Biochemist: The target is an anti-anti-sigma factor from Kushneria: MSKALYSDDVVSLEAREGALYLKGAPGFHNASDLATSGIQWLQGFDGSQVSFNLCGVSRTSSATISVLLEWLRAAQFKKLEVDRITLSDSMRELIEMAELGDVFPAHETSFASAEEA

The starting antibody Fv, numbered sequentially along each chain, is: VH: QVQLQQSGPRLVRPSQTLSLTCAISGDSITKDPTAWSWIRQSPSRGLEWLGRTFYRLIFYNDYAVSVKSRITVNPDTSRNQFTLQLNSVTPEDTALYYCARDLDPSSLSPYTAFKYWGQGTLVTVSS VL: QSALTQPASVSGSPGQSITISCTGTSSDIGGYNSVNWYQQHPDKAPKVLLYEVSKRPSGVSSRFSGSKSGNTASLTISGLQAEDQADYHCSSDDEYDNEVFGGGTKLTVL

Structural biologist: All the structures and binding effects we discuss are predictions, not measurements.

Biochemist: What does heavy Tyr60 to Phe do in CDR-H2?

Structural biologist: Predicted affinity rises sharply, and this candidate becomes the parent. Tyrosine lies against target Ser62 and Ser66; phenylalanine also reaches Ile65 and Leu69. Losing the hydroxyl probably lets the ring settle against that nonpolar helical surface.

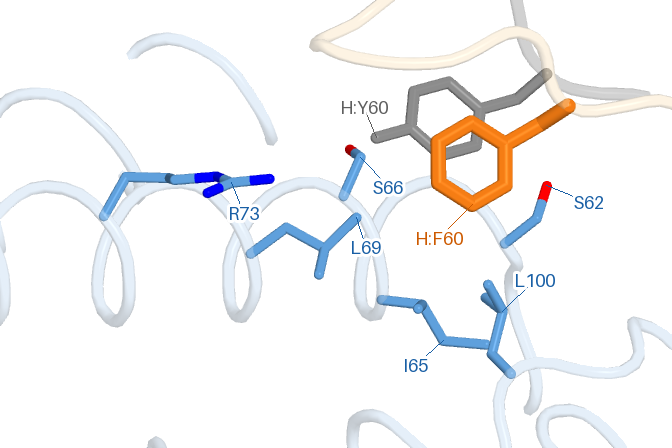
Heavy Tyr60 to Phe, old side chain gray and new orange, with target Ser62, Ile65, Ser66 and Leu69 in blue. Throughout, dashed lines are the polar contacts of just the one model drawn; the text goes by what most predictions agree on, which may be fewer bonds.

Biochemist: And heavy Thr34 to Ile with heavy Leu108 to Gly?

Structural biologist: Predicted affinity falls. Neither position holds a steady target contact before or after, so the effect seems indirect. Heavy Arg56 does lose its hydrogen bonds to target Ser32 and Ser66.

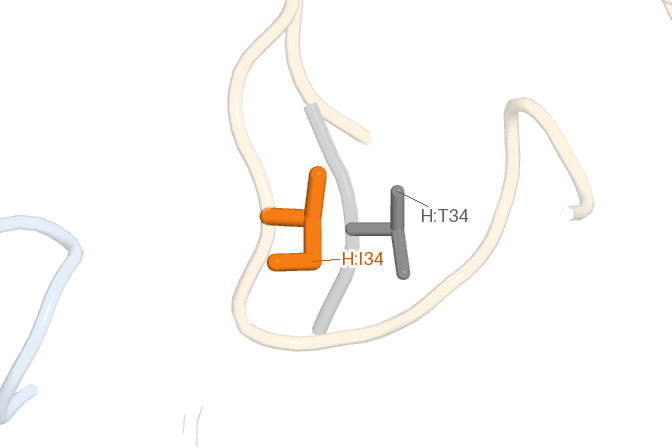
Heavy Thr34 to Ile, with no target residue close enough to draw.

Biochemist: What about heavy Phe54 to Tyr, heavy Arg56 to Leu and light Gly31 to Arg?

Structural biologist: They are expected to reduce affinity greatly, and no reliable complex emerges. In the parent, heavy Phe54 touches target Phe28, and heavy Arg56 forms a salt bridge with target Glu70. Leucine cannot supply that charge, though any of these mutations could contribute.

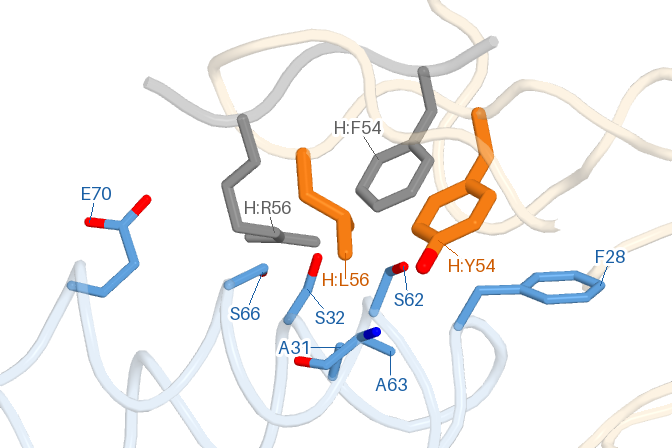
Heavy Arg56 to Leu and Phe54 to Tyr, with target Phe28, Ser32, Ser66 and Glu70.

Biochemist: Suppose we combine heavy Leu108 to Gly, heavy Thr112 to Leu and light Glu95 to Asp?

Structural biologist: Predicted affinity is higher, so all three carry forward. In CDR-L3, light Asp95 turns a glancing contact into a backbone hydrogen bond with target Thr60, and light Asp94 gains one to target Arg59. Heavy 112 gives up its contacts with target Phe28 and His29. A better-seated light loop may outweigh that loss, but no mutation is isolated.

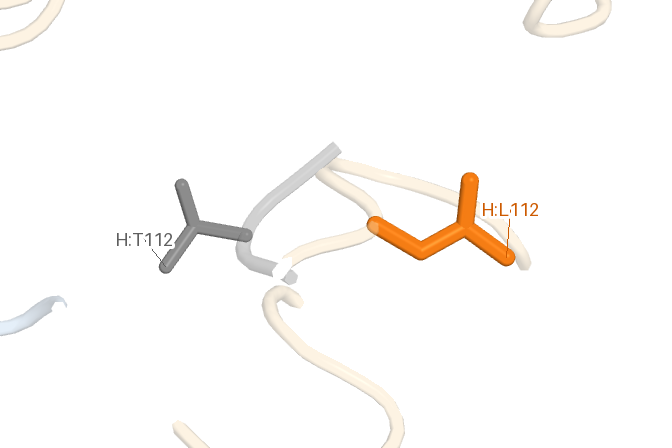
Heavy Thr112 to Leu, with the old binder laid onto the new pose and no target residue near enough to draw.

Biochemist: How does heavy Thr34 to Ile fare alongside heavy Asp102 to Ile?

Structural biologist: The pair is predicted to strengthen binding and joins the parent. Heavy 34 still only grazes target Phe28. In CDR-H3, both residues at heavy 102 rest on that ring, which plausibly prefers a hydrocarbon neighbor to a charge. Heavy Ser109 also gains a hydrogen bond to target Asp33.

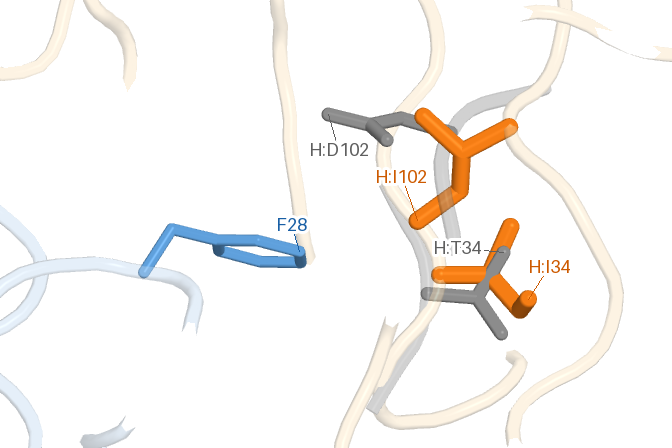
Heavy Asp102 to Ile and Thr34 to Ile beside target Phe28.

Biochemist: What follows from heavy Ile34 to Thr, Ala35 to Pro and Leu112 to Phe?

Structural biologist: Predicted affinity is lower. Heavy Leu112 touches target Phe28 in the current parent, as does its replacement, but heavy 35 loosens, and heavy Ile102 and Pro110 lose that ring. The packing around it seems disturbed.

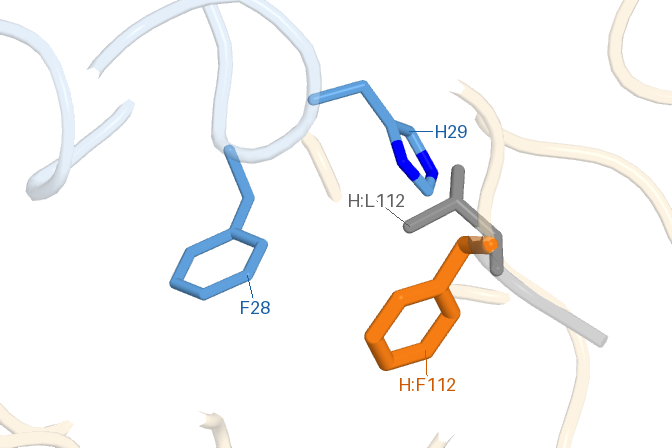
Heavy Leu112 to Phe near target Phe28 and His29.

Biochemist: And heavy Arg56 to Leu with light Tyr32 to Leu?

Structural biologist: Predicted affinity falls steeply, with no trustworthy pose. The mutations remove both the charge facing target Glu70 and the CDR-L1 ring covering target Val10, Ala25 and Arg59. Either loss could matter.

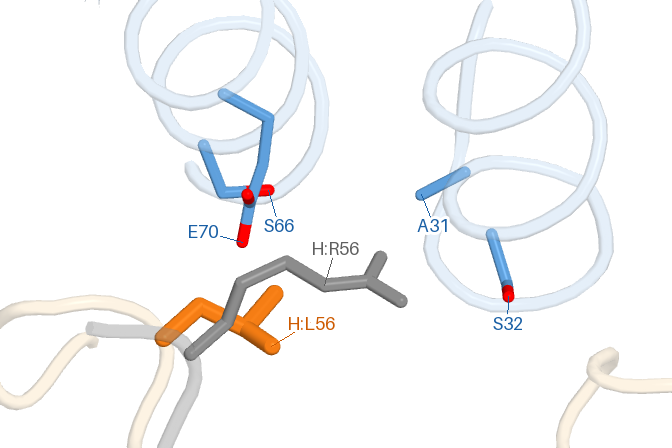
Heavy Arg56 to Leu with target Ala31, Ser32, Ser66 and Glu70.

Biochemist: What about heavy Arg56 to Lys and Leu57 to Ile?

Structural biologist: Predicted affinity is essentially unchanged, and the parent stays. Like leucine, isoleucine meets target Leu69, Glu70 and Arg73. Lysine keeps the hydrogen bond to target Ser32 but lacks the salt bridge, suggesting that the bridge itself is dispensable.

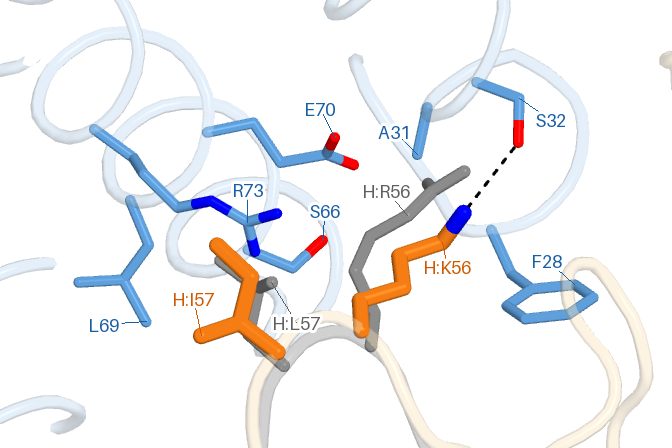
Heavy Arg56 to Lys and Leu57 to Ile, with target Ser32, Leu69, Glu70 and Arg73.

Biochemist: Take heavy Phe54 to Thr, light Glu52 to Leu and light Asp97 to Glu. What happens?

Structural biologist: This candidate is predicted to weaken binding severely and cannot be placed with confidence. In the parent, light Asp97 forms a salt bridge with target Arg59 and hydrogen bonds with target Ser61 and the Phe28 backbone. A longer acid might not fit, though losing the heavy Phe54 ring could matter as much.

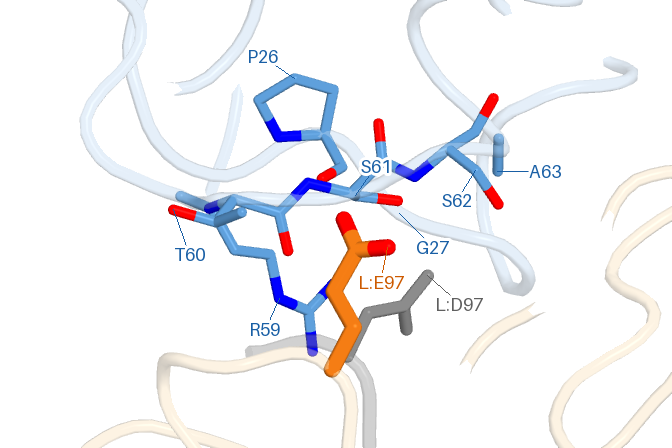
Light Asp97 to Glu, laid onto the parent's pose, with target Gly27, Arg59 and Ser61.

Biochemist: And heavy Ile102 to Asp, light Asp95 to Ser and light Asn98 to Arg?

Structural biologist: Together they are expected to reduce affinity. Light Ser95 keeps the backbone bond to target Thr60, and light 98 has no steady contact either way. Heavy Asp102 only brushes target Phe28, consistent with a nonpolar preference there.

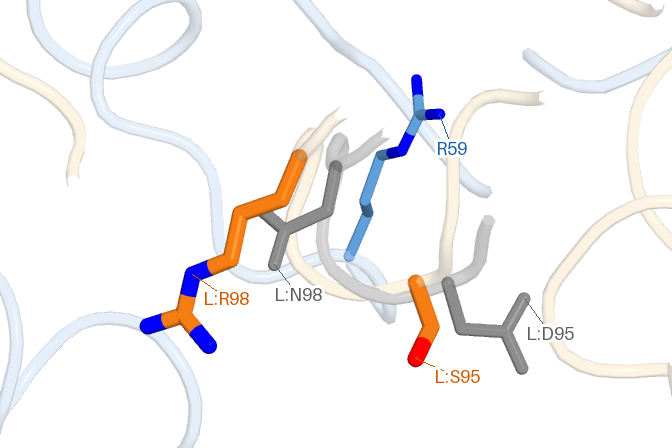
Light Asp95 to Ser and Asn98 to Arg, with target Arg59.

Biochemist: What do heavy Ala35 to Pro, Leu112 to Phe and Ala113 to Gly give?

Structural biologist: Predicted affinity is much lower. Heavy 35 stays against target Phe28, but heavy 112 and Pro110 leave it. Heavy 113 makes no steady contact; glycine there may loosen CDR-H3.

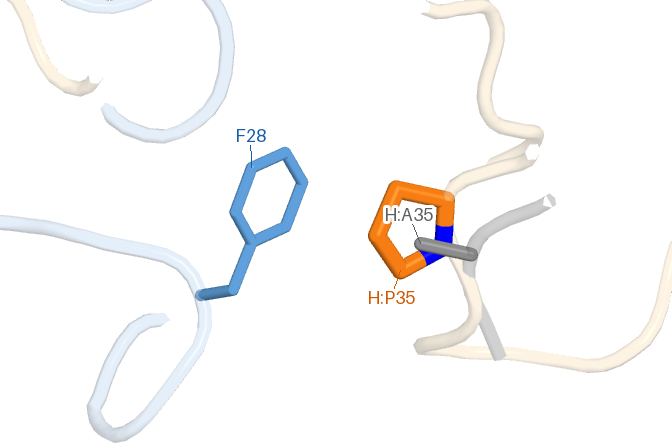
Heavy Ala35 to Pro beside target Phe28.

Biochemist: How about heavy Pro33 to Glu, light Tyr32 to His and light Tyr96 to Lys?

Structural biologist: Predicted affinity falls. The glutamate gains a hydrogen bond to target Ser32, but histidine only skims target Val10, Ala25 and Arg59, and lysine scarcely meets target Thr60. The tyrosines' packing is probably worth more than the new bond.

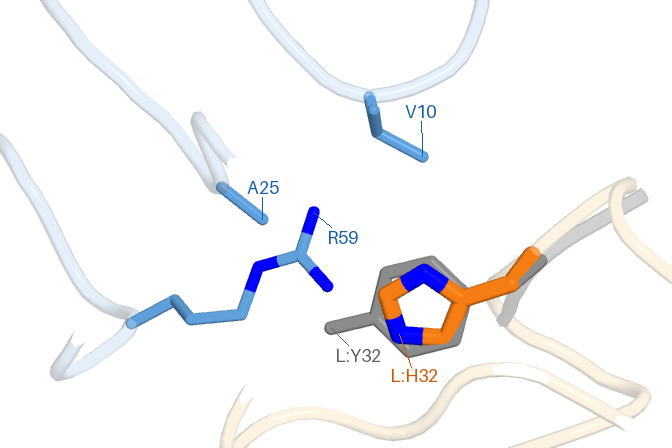
Light Tyr32 to His with target Val10, Ala25 and Arg59.

Biochemist: And heavy Phe54 to Leu with heavy Pro110 to Gln?

Structural biologist: That is predicted to weaken binding greatly. Leucine keeps target Phe28 but loses Ala63. Glutamine bonds to target Ser32 while giving up proline's packing and backbone bond with target His29, perhaps reshaping the loop.

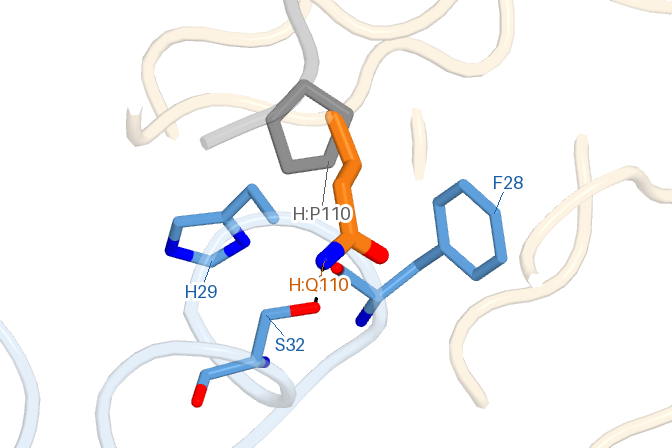
Heavy Pro110 to Gln with target Phe28, His29 and Ser32.

Biochemist: What does heavy Phe60 to Pro do alone?

Structural biologist: Predicted affinity is lower. Proline retains target Ser62 but loses Ile65, Ser66 and Leu69, presumably being too small to span that patch.

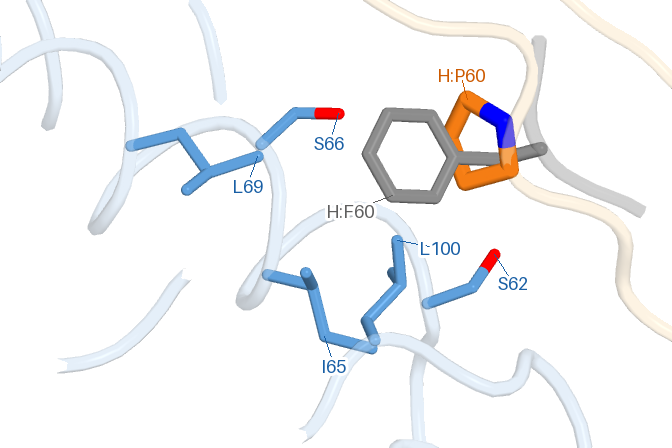
Heavy Phe60 to Pro with target Ser62, Ile65, Ser66 and Leu69.

Biochemist: And heavy Arg56 to Gln with heavy Phe60 to Tyr?

Structural biologist: Predicted affinity falls sharply. Glutamine bonds to target Ser66 but loses Ala31, Ser32 and Glu70. Tyrosine again misses target Leu69, supporting the idea that its hydroxyl fits poorly.

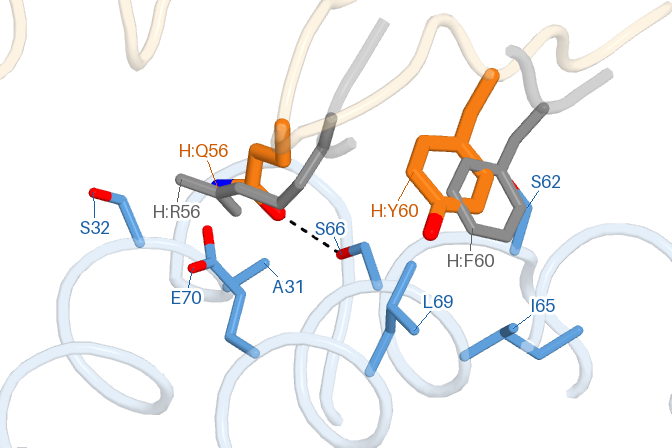
Heavy Phe60 to Tyr and Arg56 to Gln, with target Ser32, Ser66, Leu69 and Glu70.

Biochemist: Which candidate ranks best overall?

Structural biologist: The one carrying heavy Ile34, Phe60, Ile102, Gly108 and Leu112 with light Asp95. Its predicted affinity is far higher than the starting antibody's, and its interface is modelled confidently: VH: QVQLQQSGPRLVRPSQTLSLTCAISGDSITKDPIAWSWIRQSPSRGLEWLGRTFYRLIFFNDYAVSVKSRITVNPDTSRNQFTLQLNSVTPEDTALYYCARILDPSSGSPYLAFKYWGQGTLVTVSS VL: QSALTQPASVSGSPGQSITISCTGTSSDIGGYNSVNWYQQHPDKAPKVLLYEVSKRPSGVSSRFSGSKSGNTASLTISGLQAEDQADYHCSSDDDYDNEVFGGGTKLTVL

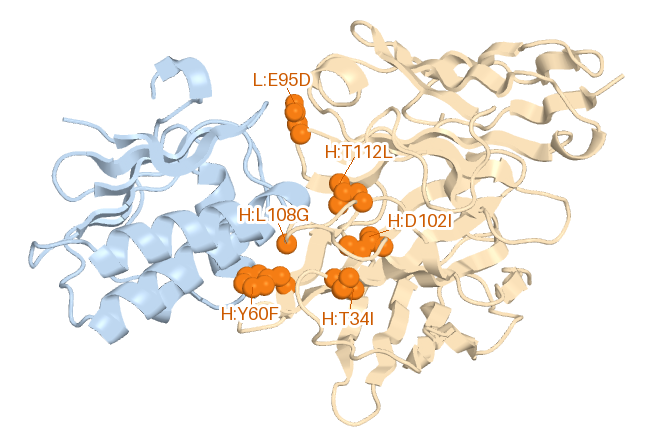
The final complex, target pale blue and binder pale orange, with side chains that differ from the start as orange spheres.

Biochemist: So what does this target want from a binder?

Structural biologist: The predictions most clearly favor phenylalanine at heavy 60, against target Ile65 and Leu69, over tyrosine or proline. The other preferences are less certain because they come from combined mutations.

Around target Phe28, the predictions favor nonpolar packing from heavy Ala35, Phe54, Ile102, Pro110 and Leu112. Heavy 56 suits a long, positive side chain, arginine or lysine, that reaches target Ser32. Around target Arg59 and Thr60, they favor the rings of light Tyr32 and Tyr96 and the short acid of light Asp97.

They argue against leucine or glutamine at heavy 56, an acid at heavy 102, heavy Pro35 paired with Phe112, and trading established packing for a new hydrogen bond.